Shaping a nanobody against a tetratricopeptide repeat protein

The target is a tetratricopeptide repeat-containing protein from Cytophagales, or possibly one domain of it. The site lies mostly on helices near its N-terminus, where aromatic and aliphatic side chains sit beside an acidic loop.

Target sequence: MNRLQHLLAFCEEDPADPFNWYGLALEYQKTDPVKAGETFDLLLRDFPRYIPTYYHAAQHWADAGDETKARSVYEKGISEATAARDAHALRELRSALMRWEEEWE

Starting nanobody: EVQLVESGGGLVQPGGSLTLSCAASGFTFSDYEMAWYRQAPGKKRELVAGVKNDNITVYMDSVKGRFTISRDNAKNSVYLQMNSLRAEDTAVYYCAALDRSFSFNMYWGQGTLVTVSS

Structure prediction before any mutation:
């Protein structure tokens, strides 16, 4: 599909919209995990209050085997979701972290 | 059910103009990024123009200054005004919608043929 073209075009034209960067990271996960990781890192650095990033970025690093980074991203996401009073995101992040930790132990 | 229905395609001479329309239904139109893509025979489908829900637009380089994308959220419609048409603009043109929800689903119309021929 041409989703990558769409997202790249709008990331260039409207770089301040984290939605486009977020979609780009998810699309890169399909074809280029290195670029996906770089795009997630951009989101975490430049758009720390964009809550949707945290679940997917943490899961990305967990799947890559970087346990320290995955935990850090989950915990930062829980903090940001708490501050934003985003009950849905908070529940999702806590559940994902707990399930991941059970898998590890 | 998400539906996108294109219209306005046809045969036009080089230098001519044509307006494509896309009527959308089955979703909250203002939540979607809308676009026109095209596919010429033997080529990959390519982005022609896009418009976000806040009216920020993008265009491929070869159509800048000739094509204008617009959207009418009240009519759930997106348009492509094509001016100064060239033979290389001949293609099937597809309306597309990108869902800004967490799913990122991309929906497509069936296409409308534009033929630019002397």
């Amino acid at each position: 599909m041409n989703r990558l073209q769409h997202l790249l075009a709008f990331c260039e034209e409207d770089p301040a919209d984290p939605f486009n960067w977020y979609g780009l990271a998810l699309e890169y996960q399909k074809t280029d995990p290195v670029k996906a990781g770089e795009t997630f890192d951009l989101l975490l650095r430049d758009f720390p209050r964009y809550i949707p990033t945290y679940y997917h970025a943490a899961q990305h690093w967990a799947d890559a085997g970087d346990e320290t980074k995955a935990r850090s991203v989950y915990e930062k996401g829980i903090s940001e979701a708490t501050a934003a009073r985003d009950a849905h995101a908070l529940r999702e992040l806590r559940s994902a972290l707990m399930r991941w930790e059970e898998e590890w132990e | 059910e998400v539906q996108l229905v294109e219209s306005g395609g046809g045969l036009v001479q080089p230098g001519g103009s044509l307006t494509l329309s896309c009527a959308a239904s089955g979703f909250t139109f203002s939540d979607y990024e809308m676009a026109w893509y095209r596919q010429a025979p033997g080529k990959k489908r390519e982005l022609v123009a896009g418009v976000k829900n806040d009216n920020i637009t993008v265009y491929m380089d070869s159509v800048k200054g000739r094509f204008t994308i617009s959207r009418d959220n009240a009519k759930n419609s997106v348009y492509l005004q094509m001016n100064s048409l060239r033979a290389e603009d001949t293609a099937v043109y597809y309306c597309a919608a990108l869902d800004r929800s967490f799913s990122f689903n991309m929906y497509w119309g069936q296409g409308t043929l534009v033929t630019v021929s002397s």

Every structure and binding outcome here is computed, not measured. Residues are numbered sequentially along each chain, not by an antibody scheme. Each round applies one or more swaps to the current lead, initially the starting nanobody.

Problem 1. With tyrosine in place of Arg100 and valine in place of Phe104, both in CDR3, is the nanobody predicted to bind better or worse?

Solution. Far worse; predicted binding drops sharply. Arg100 forms a salt bridge with target Asp17 and rests against Phe19, while Phe104 covers target Arg3, Phe19, Tyr22, Gly23 and Leu26. The variant cannot be placed reliably on the target. Losing the charge, the large ring or both could be responsible.

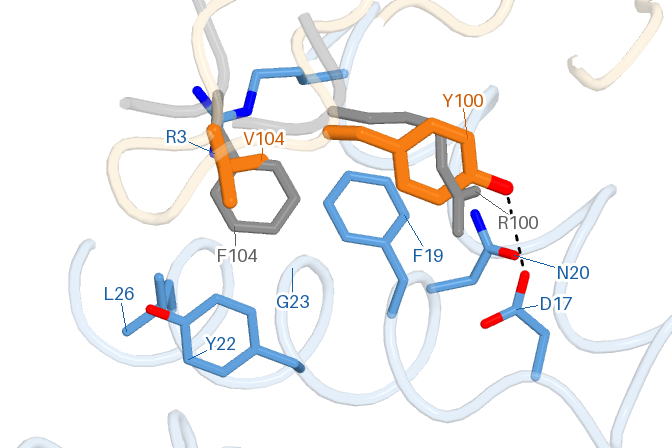
Tyrosine in place of Arg100 and valine in place of Phe104 near target Asp17, Phe19 and Tyr22, with old side chains gray, new ones orange and target residues blue. In every panel, a dashed line is a polar contact in that particular model; the description keeps to bonds found in a majority of the models.

Problem 2. Would glutamate in place of Asp99, in CDR3, be preferred over the current lead?

Solution. Yes, it is predicted to bind better, and it becomes the current lead. Either acid only grazes target Phe19. Elsewhere, binder Phe102 gains contact with target His56, and binder Met106 loses target His6. The longer side chain may shift the loop, but its own contacts do not explain the gain.

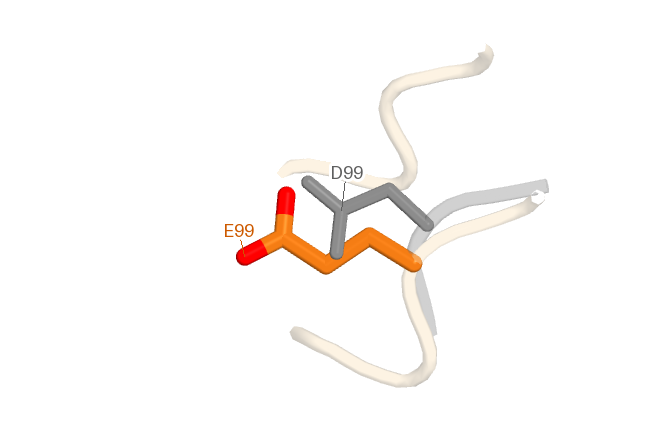
Glutamate in place of Asp99, with no target residue close enough to draw.

Problem 3. Does tryptophan in place of Arg100 help or hurt predicted binding?

Solution. It hurts greatly. No dependable bound arrangement emerges. Tryptophan could in principle lie against target Phe19, but it cannot replace the salt bridge to Asp17, and its bulk may fit poorly.

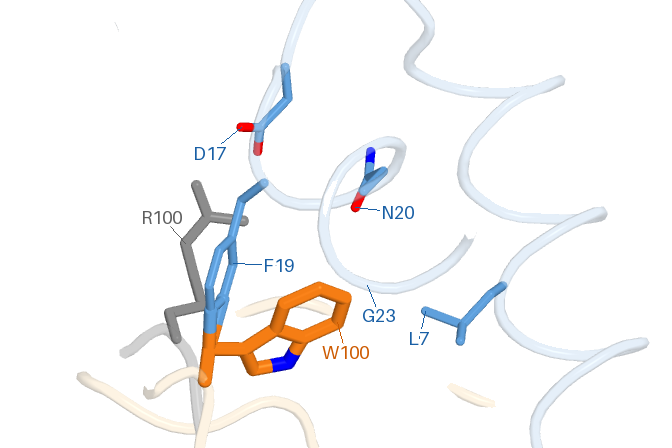
Tryptophan in place of Arg100, near target Asp17, Phe19 and Asn20.

Problem 4. What do alanine in place of Leu98 and threonine in place of Ser101, both in CDR3, do to predicted affinity?

Solution. They lower it. Leu98 touches target Arg3 and His6, whereas alanine reaches only Arg3. Either residue at 101 just brushes target Phe19. Binder Glu33 and Glu99 gain polar contacts with target Arg3, but hydrogen bonds to target Asn20 and Asn2 disappear. The smaller alanine may let the interface shift, though neither swap is tested alone.

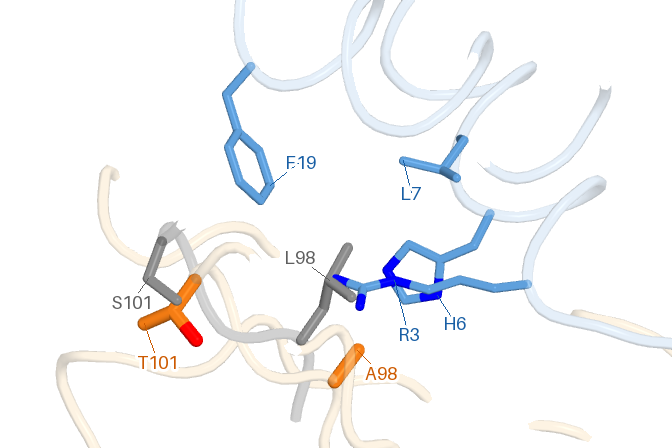
Alanine in place of Leu98 and threonine in place of Ser101, near target Arg3, His6 and Phe19.

Problem 5. With valine in place of Glu33, in CDR1, is modelled binding better or worse?

Solution. Much worse. Glu33 hydrogen-bonds to target His6 and Asn20 and lies against Phe19. Valine touches target His6 and Phe10, but its side chain cannot make hydrogen bonds, and binder Lys52 also loses its bond to target Asn20. This polar network seems worth the cost of placing glutamate near the target's negative Asp17.

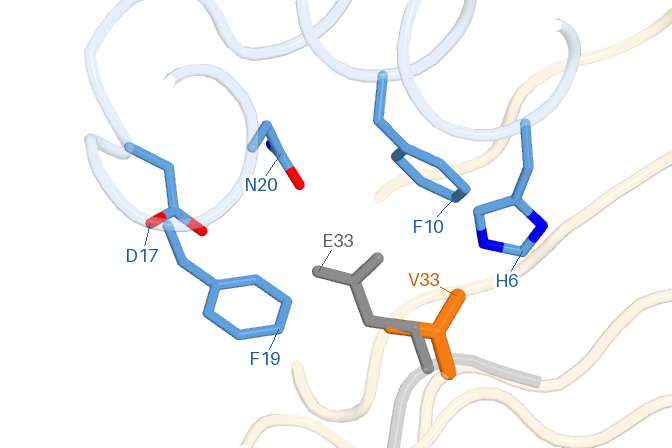
Valine in place of Glu33, near target His6, Phe10 and Asn20.

Problem 6. Would tyrosine in place of Ala35, in CDR1, with arginine in place of Phe102, in CDR3, be preferred?

Solution. No, the current lead is predicted to bind better. Tyr35 meets target His6 and Phe10, where alanine hardly reaches His6. Arg102 trades target His56 for Tyr22, Pro52, His88 and a salt bridge with Glu92. However, binder Glu33 loses its hydrogen bond to target His6, and binder Leu98 leaves target Arg3. The new contacts may displace more useful ones.

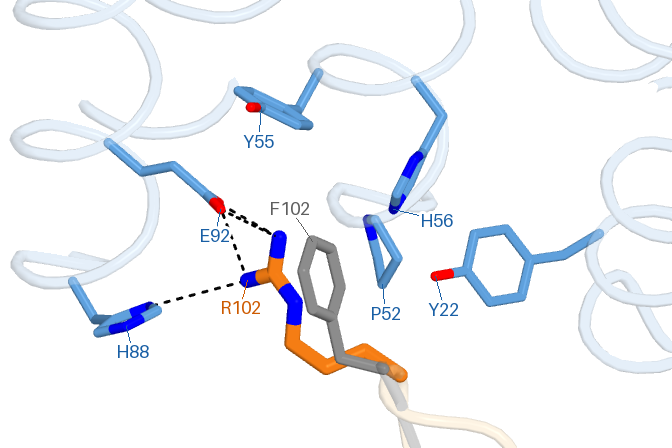
Arginine in place of Phe102, near target Tyr22, Pro52, His56 and Glu92.

Problem 7. Does isoleucine in place of Met106, in CDR3, help or hurt?

Solution. It hurts predicted binding. Both residues lean on target Arg3, but the backbone hydrogen bond between binder Arg45 and target Gln5 goes, as does the contact between binder Phe102 and target His56. Isoleucine branches near the backbone and may nudge the loop.

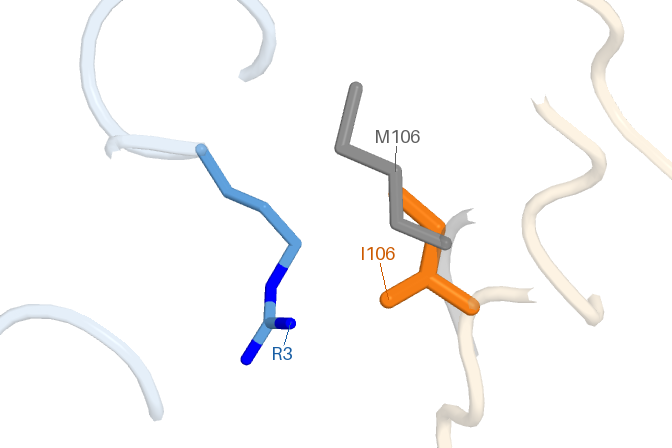
Isoleucine in place of Met106, beside target Arg3.

Problem 8. What do histidine in place of Glu33 and, in CDR2, isoleucine in place of Val58 do to computed affinity?

Solution. They lower it steeply, leaving no trustworthy model of the complex. Histidine removes the carboxylate that bonds to target His6 and Asn20, while isoleucine enlarges a residue already against target Ala9, Phe10 and Glu13. Round 5 makes position 33 a suspect, but either swap could contribute.

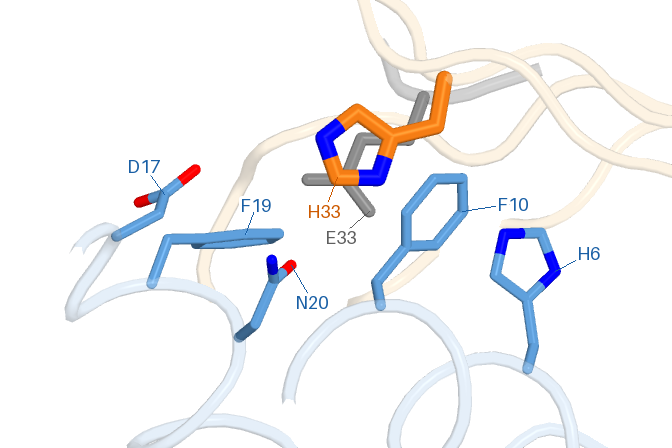
Histidine in place of Glu33, near target His6, Asp17 and Asn20.

Problem 9. With serine in place of Glu33, is the nanobody expected to bind better or worse?

Solution. Worse. Serine scarcely reaches target His6 and makes neither of glutamate's hydrogen bonds. Target Asn20 now bonds to binder Arg100 instead of Lys52. Polarity without length appears insufficient.

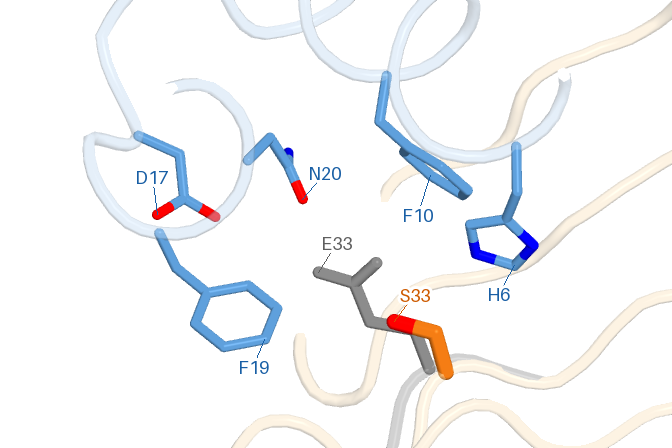
Serine in place of Glu33, near target His6, Phe19 and Asn20.

Problem 10. Would lysine in place of Arg100 be preferred?

Solution. No, the current lead binds better in the prediction. Lysine keeps both the salt bridge to target Asp17 and the contact with Phe19, so the contacts do not explain the drop. Arginine's flat guanidinium group may suit these partners better.

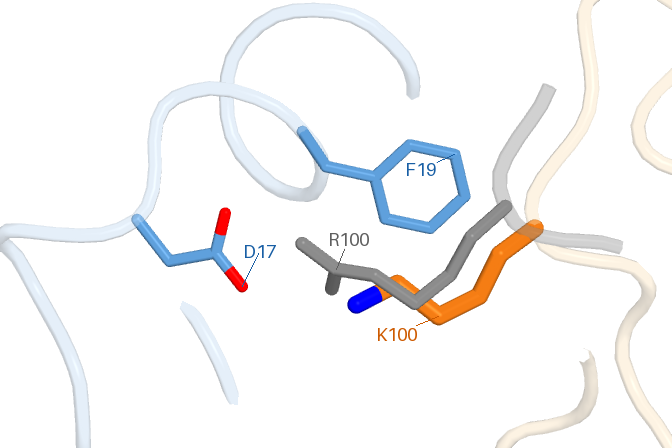
Lysine in place of Arg100, beside target Asp17 and Phe19.

Problem 11. Do aspartate in place of Glu33 and proline in place of Phe102 help or hurt?

Solution. Together they hurt modelled binding. Aspartate keeps the charge but is one carbon shorter, and the hydrogen bonds to target His6 and Asn20 vanish. Pro102 exchanges target His56 for contact with Pro52 and a backbone hydrogen bond to Tyr22. The shortened acid is a plausible cause, given the similar result with serine.

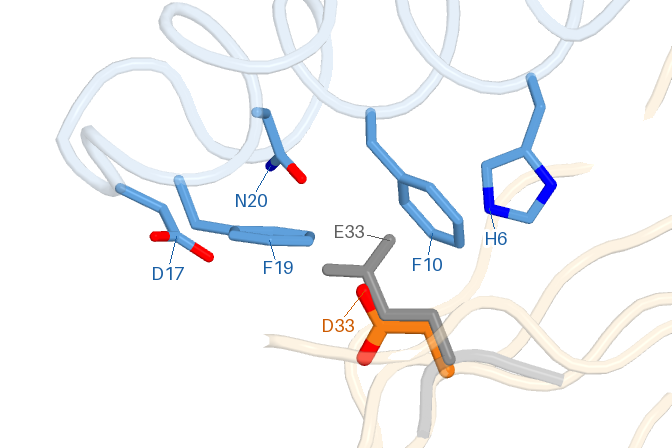
Aspartate in place of Glu33, near target His6, Phe19 and Asn20.

Problem 12. What does tryptophan in place of Glu33 do to predicted affinity?

Solution. It lowers it greatly, and the nanobody's placement becomes uncertain. The large ring probably crowds the space by target His6 and Asn20 while removing glutamate's bonds to both.

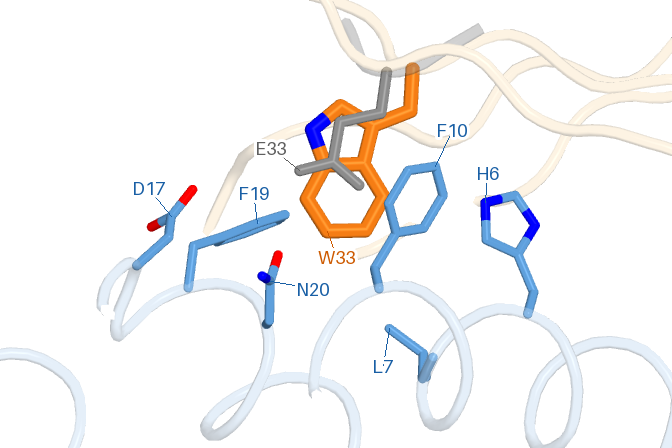
Tryptophan in place of Glu33, near target His6, Phe10 and Asn20.

Problem 13. With proline in place of Phe102 and tryptophan in place of Met106, is predicted binding better or worse?

Solution. Better, and both swaps join Glu99 in the current lead. Pro102 again leaves target His56 for Tyr22 and Pro52. Trp106 spreads across target Arg3, His6 and Leu7, where methionine meets only Arg3. Binder Leu98 gives up target Arg3 and His6, and binder Arg45 loses its bond to target Gln5. The broad ring may compensate, though neither swap can be credited alone.

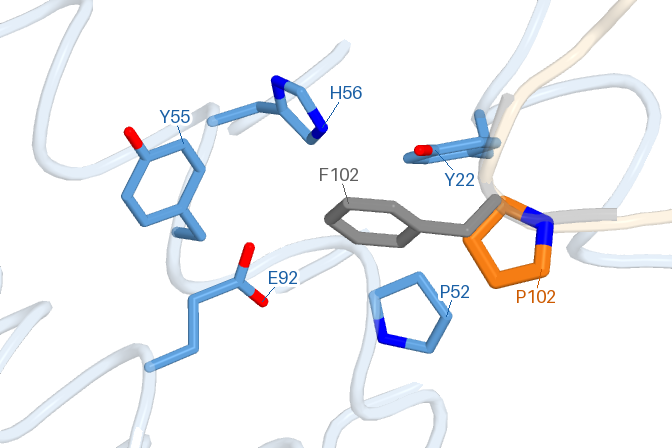
Proline in place of Phe102, near target Tyr22, Pro52 and His56.

Problem 14. Would lysine in place of Val58 be preferred?

Solution. No, the current lead is predicted to bind far better. Lysine retains valine's contacts with target Ala9, Phe10 and Glu13 and adds salt bridges to Glu12 and Glu13, so the contacts leave the loss unexplained. Partly burying a charge beside nonpolar residues may cost more than the bridges return.

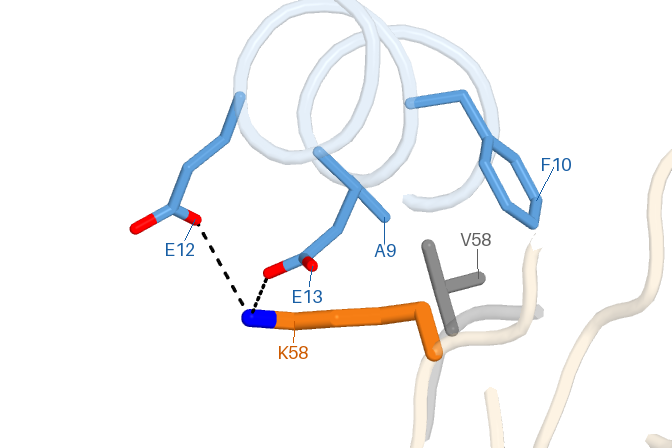
Lysine in place of Val58, near target Ala9, Phe10, Glu12 and Glu13.

Problem 15. Does isoleucine in place of Gly50, in CDR2, help or hurt?

Solution. It severely hurts computed binding, and no convincing complex emerges. Glycine lies just within reach of target Phe10, so there is probably no room for a branched side chain.

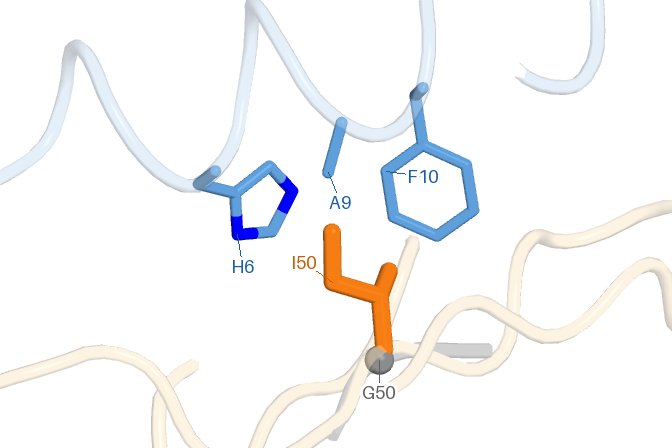
Isoleucine in place of Gly50, laid onto the earlier design's pose near target His6, Ala9 and Phe10.

Problem 16. What does methionine in place of Phe104 do to predicted affinity?

Solution. It raises it, and the swap is kept. Phe104 at this stage touches target Leu7, Phe19, Gly23 and Leu26. Methionine gives up Leu26 but adds Tyr22 and a backbone hydrogen bond to target Arg3, while binder Arg45 gains contact with target Asn2. A flexible hydrophobic chain may settle into this patch more easily than a rigid ring.

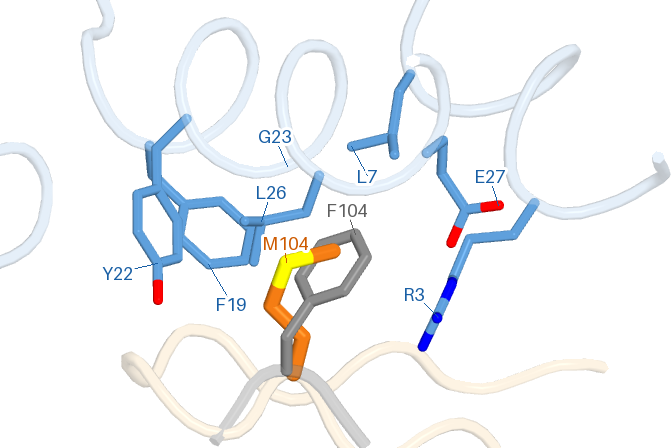
Methionine in place of Phe104, near target Arg3, Leu7, Phe19 and Tyr22.

The best design overall carries Glu99, Pro102, Met104 and Trp106, all in CDR3. It is predicted to bind far better than the start, with a confidently modelled interface.

Final sequence: EVQLVESGGGLVQPGGSLTLSCAASGFTFSDYEMAWYRQAPGKKRELVAGVKNDNITVYMDSVKGRFTISRDNAKNSVYLQMNSLRAEDTAVYYCAALERSPSMNWYWGQGTLVTVSS

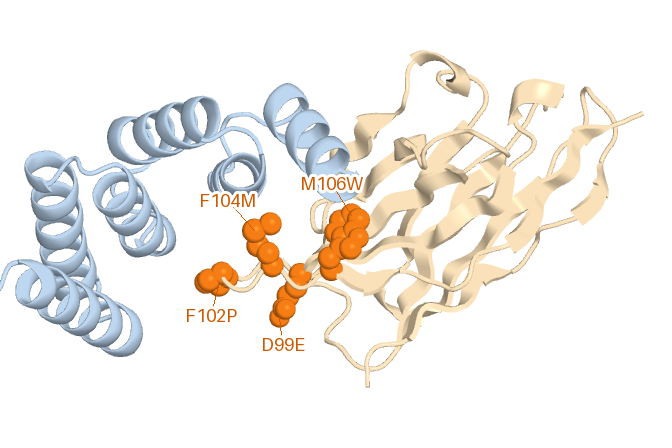
The final complex, with the target pale blue, the binder pale orange and side chains that differ from the start as orange spheres.

The predictions favor a binder with well-fitted polar contacts around the target's acidic loop. Binder Glu33 reaches target His6 and Asn20, and every variant replacing it fares worse. Binder Arg100 pairs with target Asp17, outperforming lysine and far outperforming tryptophan. Binder Lys52, never varied, bridges target Asp14 and Asp17.

Against the helices, the predictions favor mostly nonpolar binder residues: compact valine at 58, flexible methionine at 104, and proline at 102 together with tryptophan at 106. Glutamate at 99 seems to help indirectly. They disfavor shortening or neutralizing position 33, removing the charge at 100, adding bulk at 50, and placing lysine at 58 or isoleucine at 106. Extra salt bridges alone do not ensure better predicted binding.